# Fitting an antibody to the surface of KmtR

The surface this antibody covers on KmtR, a bacterial helix-turn-helix transcriptional regulator, is made of two short helices, the loop between them and a neighbouring pair of strands. It mixes small nonpolar side chains with polar and charged ones. The binder is an Fv, a pair of heavy-chain and light-chain variable domains.

Target sequence: MYADSGPDPLPDDQVCLVVEVFRMLADATRVQVLWSLADREMSVNELAEQVGKPAPSVSQHLAKLRMARLVRTRRDGTTIFYRLENEHVRQLVIDAVFNAEHAGPGIPRHHRAAGGLQSVAKASATKDVG

Starting binder: VH: QVQLQQPGTDLVKPGASVKLSCKASGYTNSIVDMHWVKQRPGQGLEWIGNILDFDGEINQNEKFKNKATLTVDKSSSTAYMHLSSLTSEDSAVYYCAILLDDNYYWGQGTTLTVSS VL: DIVMTQSQKFMSTSVGDRVSVTCKASQNVRDFLAWYQQKPGQSPKALIYSASKRQSGVPDRFTGSGSGTDFTLTISDVQSEDLTEYFCEQNFWFNITFGGGTKLEIK

Predicted starting complex, target first:
């Protein structure tokens, strides 16, 4: 039956959640924050240093990411550590970054150097386990 | 124009607790990032911590973790700081300040006096 | 914690002079350094943010410079109302930290 030839429409509430995810990715600082968290959990100060933005500004971005369920927290004393919410979010961030390399001008970075393929392949291999 | 309203003074006894308030107005659809700062007479400023009204997340100076508790009421745009087990060392002016677009907007401060 | 040091607690100057107040951070704060003026009995008033950007309504005689760890507030053509206290604040790292202050006094 060709009702199956395309997927059923997403429920309105699910569409809103998906739109919010893409809205969060539409910011340079939040992309850098999410990319930094793909490797490990980090505090606000560690993220501030990594992305070159002040800790209060990073904290505000993290609040938006937390409310969109893209990151979660762990508290250790007075320090809050952030991590990506789950493996789906990690894969989403990695795929967005690698898709941008293919869509950009010239040869993708992983094709420009022998070591570049290892970086791309390592990220892809870890996602295939999930 | 962002404005912060704090009560001018509060007088409390040692050992008691107090809840200081800071009401924000004059902003639109921004995350309120409310900071609290202590200034003892003749001394410098100490940052206590901040709270985001969006989700209640707190970054706090460890020096104050057992002294100050920060909360926010998003519906009234009012931030609160609860100070416990008051001593004379807690007598100070307490400022709230809101961070918007890399700029701080300061309240006029609440002068807290802890005296028998 | 990032320690913000203003090595001169007091500075003597005269109306019409040029004076420079210094602030040193114990770690790199990039350009996320603010300067405040505080008159007795009043809340801090922001003068400079991002090391060198003047707050709206602040006279041109106030200029900020520096980056990283060494910062300067320069007041040209000092006015009598400028004879008060100035302090720096770093806001790159939590905890947010402040300098100890520098009072400008009449010579």
């Amino acid at each position: 039956m060709y009702a199956d030839s395309g997927p059923d429409p997403l429920p309105d509430d699910q569409v809103c959640l998906v739109v919010e995810v893409f809205r969060m990715l539409a910011d340079a600082t939040r992309v850098q924050v999410l990319w930094s968290l793909a490797d490990r959990e980090m505090s606000v100060n560690e993220l501030a240093e990594q992305v070159g933005k002040p800790a209060p500004s990073v904290s505000q971005h993290l609040a938006k990411l937390r409310m969109a369920r893209l990151v979660r927290t762990r508290r250790d004393g007075t320090t809050i550590f952030y991590r990506l919410e789950n493996e789906h979010v990690r894969q989403l961030v990695i795929d967005a970054v690698f898709n941008a390399e293919h869509a950009g001008p010239g040869i993708p970075r992983h094709h420009r150097a022998a070591g570049g393929l290892q970086s791309v392949a390592k990220a892809s291999a870890t996602k295939d386990v999930g | 124009q962002v404005q912060l309203q704090q009560p001018g003074t509060d007088l409390v006894k040692p050992g008691a607790s107090v809840k200081l308030s800071c009401k924000a107005s004059g902003y639109t659809n921004s995350i309120v990032d409310m900071h609290w700062v202590k200034q003892r007479p003749g001394q410098g400023l100490e940052w206590i911590g901040n709270i985001l009204d969006f989700d209640g997340e707190i970054n706090q100076n460890e020096k104050f973790k057992n002294k100050a508790t920060l909360t926010v009421d998003k519906s009234s745009s009012t931030a609160y700081m609860h100070l416990s087990s008051l001593t004379s060392e807690d007598s100070a002016v307490y400022y709230c300040a809101i961070l918007l677009d890399d700029n701080y907007y300061w309240g006029q401060g609440t002068t807290l006096t802890v005296s028998s | 914690d990032i320690v913000m040091t203003q090595s001169q607690k007091f500075m003597s100057t005269s109306v019409g002079d040029r004076v420079s107040v210094t602030c040193k951070a114990s770690q790199n704060v990039r350009d996320f350094l603010a300067w405040y003026q505080q008159k007795p009995g009043q809340s801090p008033k922001a003068l400079i943010y991002s090391a060198s950007k003047r707050q709206s309504g602040v006279p041109d005689r106030f200029t900020g410079s520096g980056s990283g760890t060494d910062f300067t507030l320069t007041i040209s053509d000092v006015q009598s109302e400028d004879l008060t206290e100035y302090f720096c604040e770093q806001n790159f790292w939590f905890n947010i930290t402040f300098g100890g202050g520098t009072k400008l006094e009449i010579k």

All structures and outcomes here come from computation, and none has been measured. Numbering runs sequentially along each chain and follows no antibody convention. Binder residues are labelled heavy-chain or light-chain, and unlabelled residues belong to the target. Each step is compared with the baseline, the best design so far.

## Step 1: Light-chain Phe92 and Trp93

Two swaps in CDR-L3 come together: light-chain Phe92 to Tyr and light-chain Trp93 to Ser. The phenylalanine rests against Ala48, Glu49, Gly52, Lys53 and Pro54, and shares a backbone hydrogen bond with Ala55. The tryptophan lies on Asn45 and Glu49.

This variant is predicted to bind the target far more loosely. Both new residues only graze the surface, and the hydrogen bond to Ala55 disappears. Lost packing is the likely cause, though the two swaps cannot be separated here.

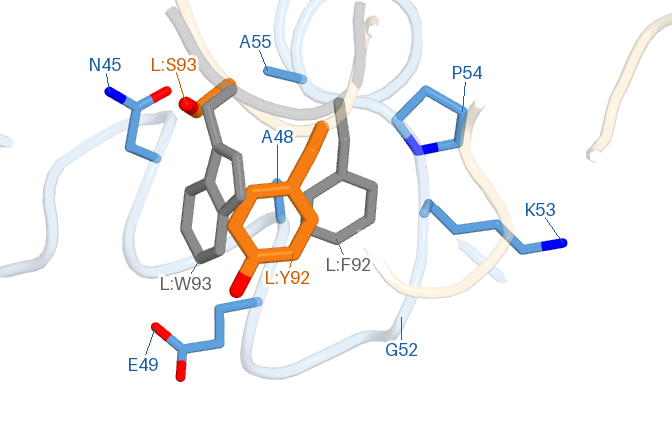
Light-chain Phe92 to Tyr and Trp93 to Ser near Asn45, Glu49 and Pro54, with old side chains gray, new ones orange and target residues blue. Dashes in these pictures mark polar contacts in a single prediction; the text goes by what most predictions agree on, which may be fewer bonds.

## Step 2: Light-chain Asn91

The swap is light-chain Asn91 to Asp. This CDR-L3 asparagine only brushes Pro54, Ala55 and Pro56.

With the aspartate present, predicted binding appears greatly diminished. The contacts remain just as faint and do not explain the result. One possibility is that a charge is costly beside this nonpolar stretch.

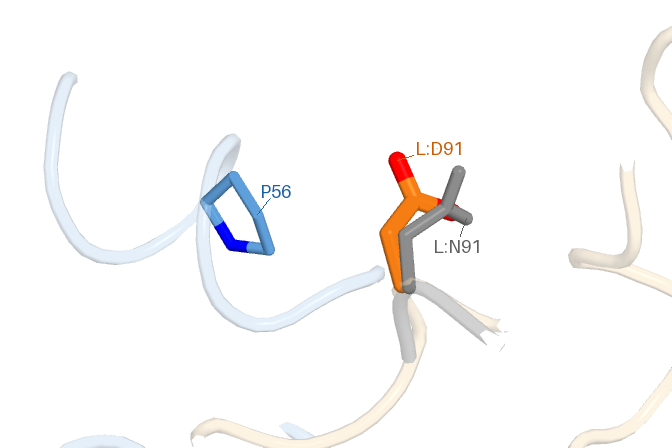
Light-chain Asn91 to Asp, shown with Pro56.

## Step 3: Heavy-chain Glu57 and light-chain Phe94

The swaps are heavy-chain Glu57 to Ile and light-chain Phe94 to Met. The glutamate, in CDR-H2, lies against Arg66 and Ile80 and forms a salt bridge with Arg66. The phenylalanine covers Val44, Ala55, Pro56 and Ser59, while its backbone hydrogen-bonds to Asn45.

The models suggest that the pair renders the binder less potent at binding the target. The isoleucine retains only packing against Arg66. The methionine keeps the backbone bond but gives up Val44 and Ser59, perhaps because a flexible chain covers less than a ring. Either swap could be responsible.

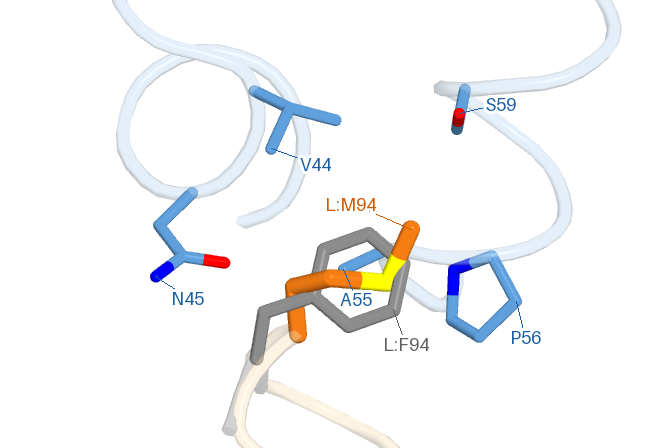
Light-chain Phe94 to Met, shown with Val44, Asn45, Ala55, Pro56 and Ser59.

## Step 4: Light-chain Trp93

Light-chain Trp93 to Ser is now made alone, replacing the ring that lies on Asn45 and Glu49.

The swap reduces predicted affinity. The serine hydrogen-bonds to Asn45 and light-chain Arg30 gains a salt bridge with Glu49, while heavy-chain Glu57 loses its bridge to Arg66. The new polar contacts apparently cannot replace the tryptophan's broad face.

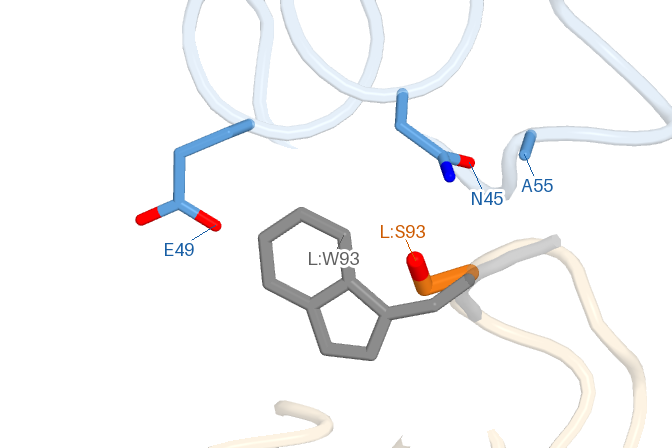
Light-chain Trp93 to Ser, shown with Asn45, Glu49 and Ala55.

## Step 5: Heavy-chain Glu57 and light-chain Phe92

The swaps are heavy-chain Glu57 to Asp and light-chain Phe92 to His. The glutamate reaches Arg66 and Ile80, and the phenylalanine spans the surface from Ala48 to Ala55.

This binder is expected to hold the target more loosely. The shorter aspartate hardly reaches Arg66. The histidine keeps Ala48 and the Ala55 bond and adds a hydrogen bond to the Lys53 backbone, but it packs less widely. Both losses may contribute.

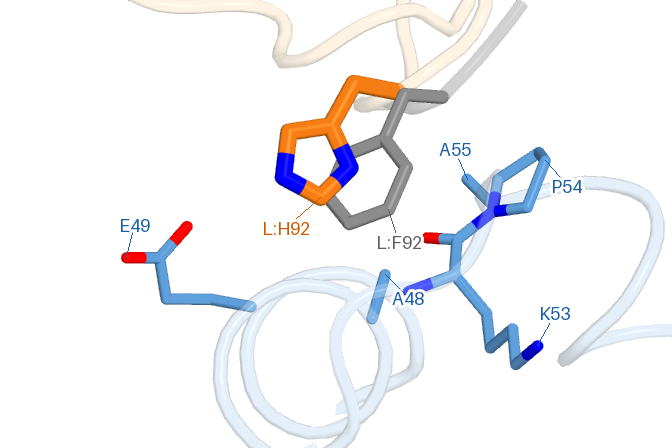
Light-chain Phe92 to His near Ala48, Lys53 and Ala55, with the old binder laid onto the new pose.

## Step 6: Heavy-chain Asp55

The swap is heavy-chain Asp55 to Ile. This CDR-H2 aspartate forms a salt bridge with Arg66 and touches Met67.

Modelled binding appears essentially unaffected. The isoleucine packs against both Arg66 and Met67, and new backbone hydrogen bonds to Gln60 and Arg75 form elsewhere. These gains may offset the lost salt bridge.

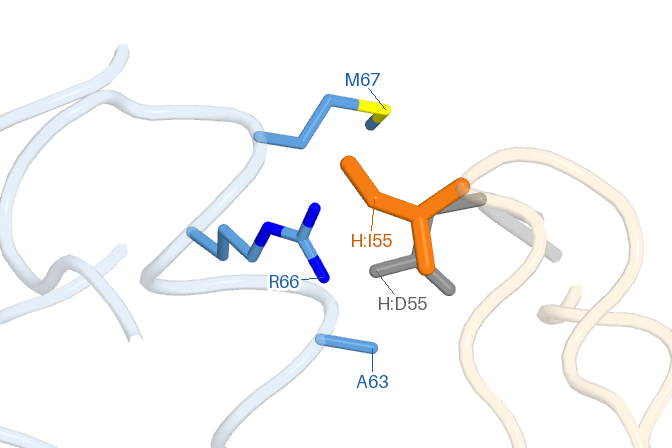
Heavy-chain Asp55 to Ile, shown with Ala63, Arg66 and Met67.

## Step 7: Heavy-chain Leu99 and light-chain Asn91

The swaps are heavy-chain Leu99 to Lys and light-chain Asn91 to Arg. The leucine, in CDR-H3, rests on Pro56, and the asparagine sits at the fringe of Pro54, Ala55 and Pro56.

The pair is predicted to make the binder far less potent at binding the target. No reliable bound arrangement emerges, so new contacts cannot be described. Two long, positive side chains may be hard to accommodate around Pro56, but their separate effects are unknown.

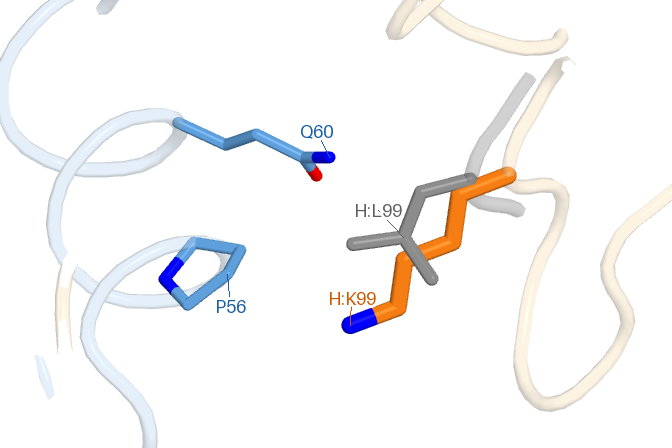
Heavy-chain Leu99 to Lys near Pro56 and Gln60, with the variant laid onto the earlier design's pose.

## Step 8: Heavy-chain Phe54 and light-chain Phe92

The swaps are heavy-chain Phe54 to Tyr and light-chain Phe92 to Lys. The first ring, in CDR-H2, covers Ala63, Lys64 and Met67, and the second covers the turn around Gly52.

Together they reduce computed affinity. The tyrosine keeps the same partners. The lysine retains the Ala55 bond and forms a salt bridge with Glu49, but loses the ring's packing. That loss is the more obvious suspect, although neither swap is isolated.

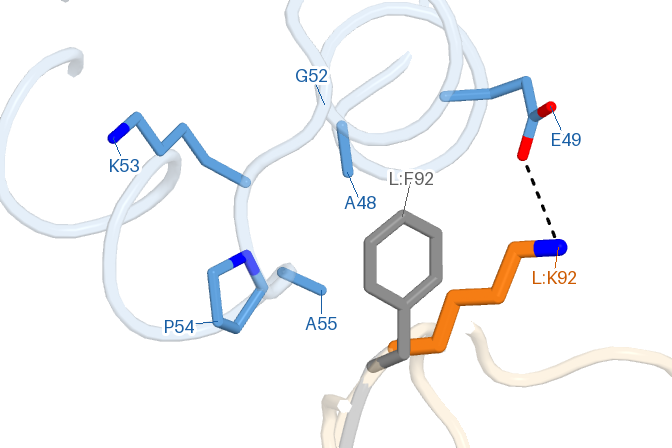
Light-chain Phe92 to Lys, shown with Ala48, Glu49 and the stretch from Gly52 to Ala55.

## Step 9: Light-chain Asn91

The swap is light-chain Asn91 to Met, at the position that skims Pro54, Ala55 and Pro56.

This variant is predicted to bind much like the baseline. The methionine also makes little contact. Taken with steps 2 and 7, this suggests that the position accepts a neutral side chain more readily than a charged one.

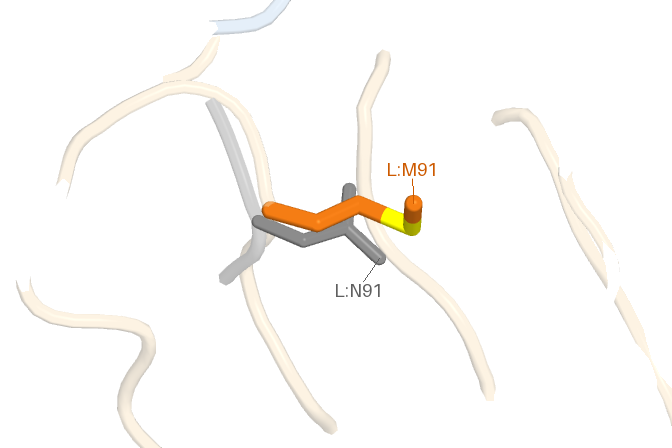
Light-chain Asn91 to Met, with no target residue close enough to be drawn.

## Step 10: Heavy-chain Phe54 and light-chain Phe32

The swaps are heavy-chain Phe54 to Leu and light-chain Phe32 to His. The first residue lies on Ala63, Lys64 and Met67, and the second, in CDR-L1, lies on Pro54.

With both present, predicted binding appears enhanced, and this design becomes the baseline. Each new residue keeps its predecessor's partners. Nearby, heavy-chain Leu52 gains Ser59, and the backbones of heavy-chain Asp55 and heavy-chain Ile58 hydrogen-bond to Arg66 and Arg75, respectively. CDR-H2 may be settling more closely, but neither swap can take the credit alone.

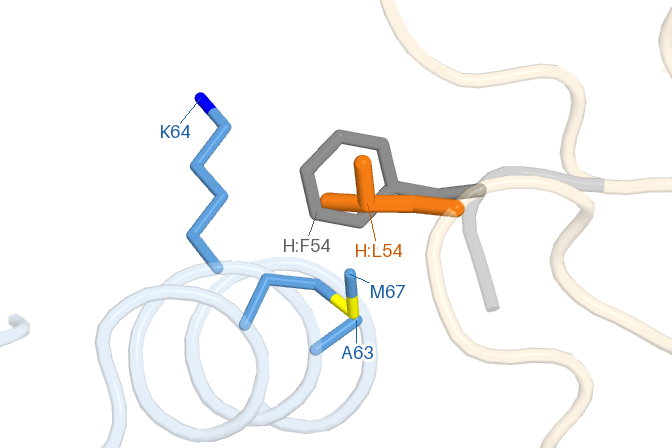
Heavy-chain Phe54 to Leu, shown with Ala63, Lys64 and Met67.

## Step 11: Heavy-chain Glu57

Heavy-chain Glu57 to Ile is made alone. In the current baseline, the glutamate packs against Arg66 and Ile80 and forms salt bridges with Arg66 and Arg75.

By prediction, the swap makes the binder more potent at binding the target, and it is carried into the baseline. The isoleucine gives up both salt bridges but keeps both packing partners. A nonpolar group probably suits Ile80 and the hydrocarbon stem of Arg66, and it avoids the cost of stripping water from a charge. This casts suspicion on the methionine in step 3, although the background differs there.

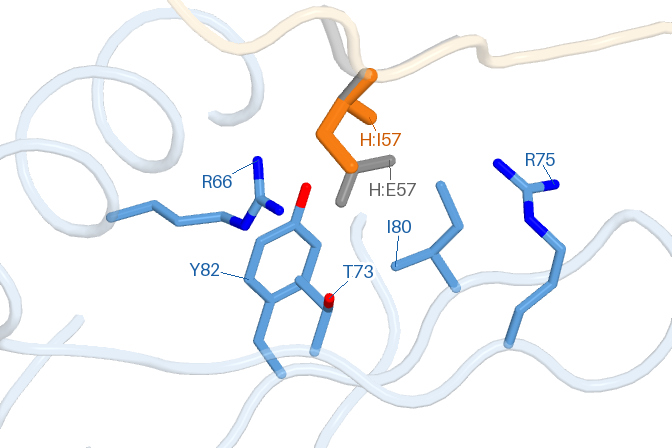
Heavy-chain Glu57 to Ile, shown with Arg66, Thr73, Arg75, Ile80 and Tyr82.

## Step 12: Heavy-chain Asp55 and light-chain Phe92

The swaps are heavy-chain Asp55 to Ala and light-chain Phe92 to Asn. The aspartate now touches Ala63 and Met67 and holds Arg66 through a salt bridge and a backbone hydrogen bond. The phenylalanine covers Ala48, Gly52, Lys53 and Pro54.

The pair lowers predicted affinity. The alanine keeps its predecessor's contacts apart from the salt bridge, whereas the asparagine keeps only the backbone bond to Ala55. Since that salt bridge appears replaceable in step 6, the missing ring is the likelier cause.

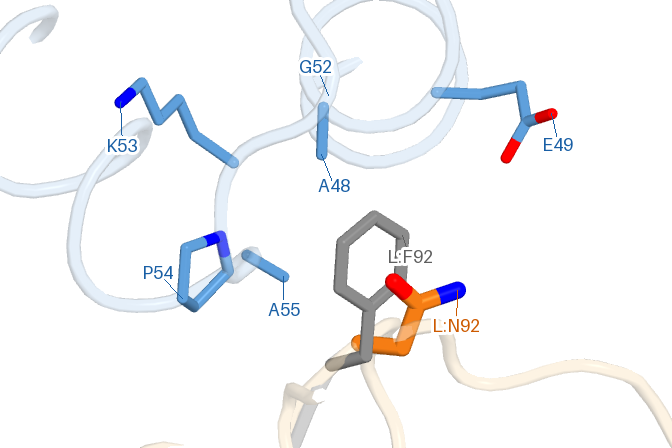
Light-chain Phe92 to Asn, shown with Ala48, Glu49 and the stretch from Gly52 to Ala55.

## Step 13: Light-chain Phe92

Light-chain Phe92 to Tyr is made alone, adding a hydroxyl to the ring that rests on Ala48, Gly52, Lys53 and Pro54.

The variant is modelled as binding more loosely. The Ala55 bond survives, but the ring's packing does not, and heavy-chain Glu62 loses a hydrogen bond to Thr78. The hydroxyl may prevent the ring from seating, so being aromatic does not seem sufficient here.

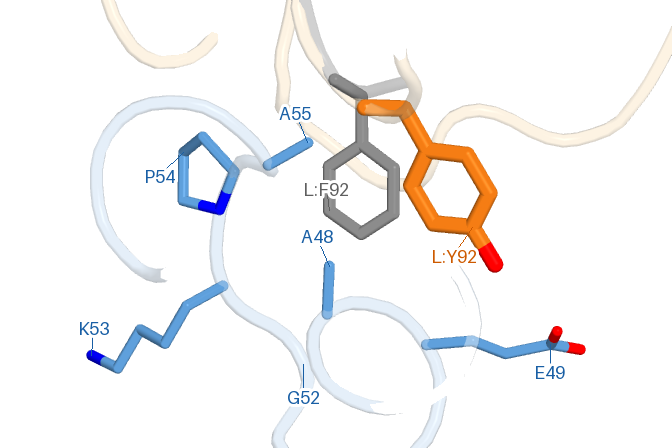
Light-chain Phe92 to Tyr, shown with Ala48, Glu49 and the stretch from Gly52 to Ala55.

## Step 14: Heavy-chain Ile57

The swap is heavy-chain Ile57 to Val, which shortens the side chain lying against Arg66 and Ile80.

Computed binding appears about the same, and the baseline keeps isoleucine. The valine reaches Arg66 but not Ile80. A branched nonpolar side chain therefore seems to matter more than the contact with Ile80 itself.

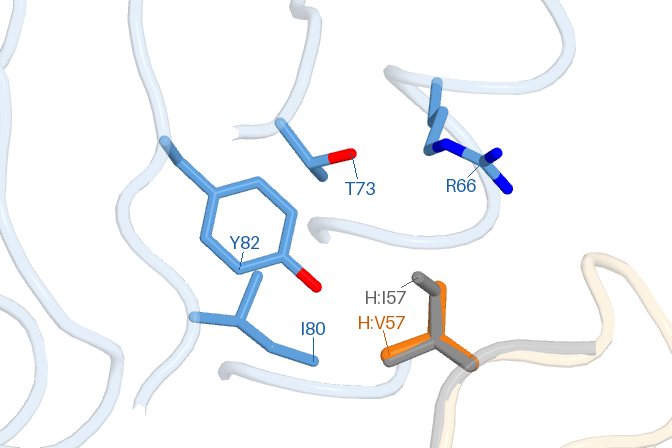
Heavy-chain Ile57 to Val, shown with Arg66, Thr73, Ile80 and Tyr82.

## Step 15: Light-chain Phe92 and Phe94

The swaps are light-chain Phe92 to Gly and light-chain Phe94 to Leu. The first ring covers Ala48 and Gly52 through Pro54, and the second covers Val44, Ala55, Pro56 and Ser59.

These swaps are expected to leave the binder less potent at binding the target. The glycine scarcely meets the surface, and the leucine retains only Ala55 and the backbone bond to Asn45. New contacts from light-chain Arg30 and heavy-chain His35 apparently cannot compensate for removing both rings.

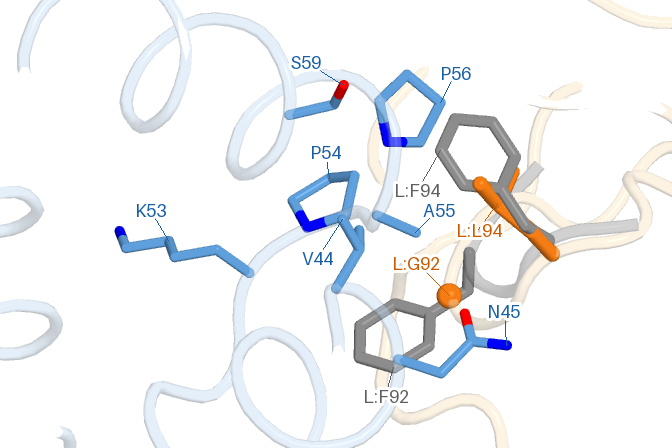
Light-chain Phe92 to Gly and Phe94 to Leu, shown with Val44, Asn45, Pro54, Ala55 and Pro56.

## Step 16: Heavy-chain Leu52 and Leu54

The swaps are heavy-chain Leu52 to Tyr and heavy-chain Leu54 to Phe. The first leucine touches Ser59 and Gln60, and the second touches Ala63, Lys64 and Met67.

The pair is about neutral for predicted affinity and is not carried forward. The tyrosine adds hydrogen bonds to Ser59 and Gln60 and reaches Ala63, while the phenylalanine trades Lys64 for Arg66. Heavy-chain Asp55 loses its backbone bond to Arg66 and its contact with Ala63, so gains and losses may cancel.

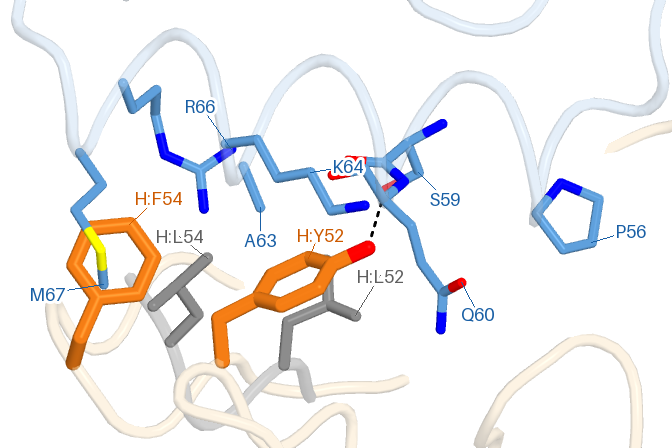
Heavy-chain Leu52 to Tyr and Leu54 to Phe, shown with Ser59, Gln60, Ala63, Lys64, Arg66 and Met67.

## Step 17: Light-chain Trp93

The swap is light-chain Trp93 to Asn, replacing the ring on Asn45 and Glu49.

This variant is predicted to bind the target more loosely. The asparagine packs only against Asn45, and light-chain Phe92 loses Ala48 and Gly52. As with serine, a small polar residue seems to cover too little, and the tryptophan may also help position its neighbour.

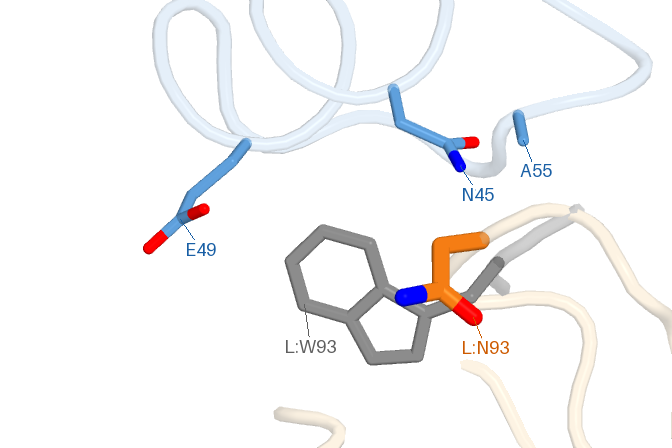
Light-chain Trp93 to Asn, shown with Asn45, Glu49 and Ala55.

## What KmtR asks of a binder

The best design is the baseline reached in step 11. It carries heavy-chain Phe54 to Leu, heavy-chain Glu57 to Ile and light-chain Phe32 to His. It is predicted to bind better than the starting antibody, and its interface is modelled with confidence.

Final binder: VH: QVQLQQPGTDLVKPGASVKLSCKASGYTNSIVDMHWVKQRPGQGLEWIGNILDLDGIINQNEKFKNKATLTVDKSSSTAYMHLSSLTSEDSAVYYCAILLDDNYYWGQGTTLTVSS VL: DIVMTQSQKFMSTSVGDRVSVTCKASQNVRDHLAWYQQKPGQSPKALIYSASKRQSGVPDRFTGSGSGTDFTLTISDVQSEDLTEYFCEQNFWFNITFGGGTKLEIK

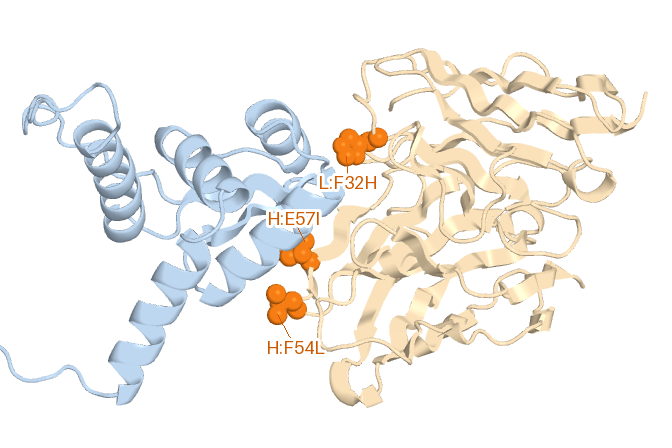
The whole final complex, with the target pale blue, the binder pale orange and side chains that differ from the start as orange spheres.

The predictions favor keeping the three aromatic residues of CDR-L3. Light-chain Phe92 covers the turn around Gly52, and every variant replacing it fares worse, including tyrosine alone. Light-chain Trp93 covers Asn45 and Glu49, where small polar replacements fall short. Light-chain Phe94 fills the patch from Val44 to Ser59, although its replacements are tested only in pairs.

In CDR-H2, the predictions favor a branched nonpolar residue, isoleucine or valine, at heavy-chain position 57 beside Arg66. Heavy-chain position 54 packs against Ala63 and Met67, with leucine favored in combination with light-chain His32 on Pro54. Heavy-chain position 55 accepts aspartate or isoleucine. Hydrogen bonds from heavy-chain Asp33 to Gln60 and heavy-chain Asn59 to Ser59 are present in both the starting and final designs, but their importance is untested.

The predictions argue against charge near Pro56, at light-chain position 91 and possibly in place of heavy-chain Leu99. They also argue against trading a well-seated ring for a hydrogen bond or salt bridge. Even beside this target's charged residues, the models tend to favor close nonpolar packing.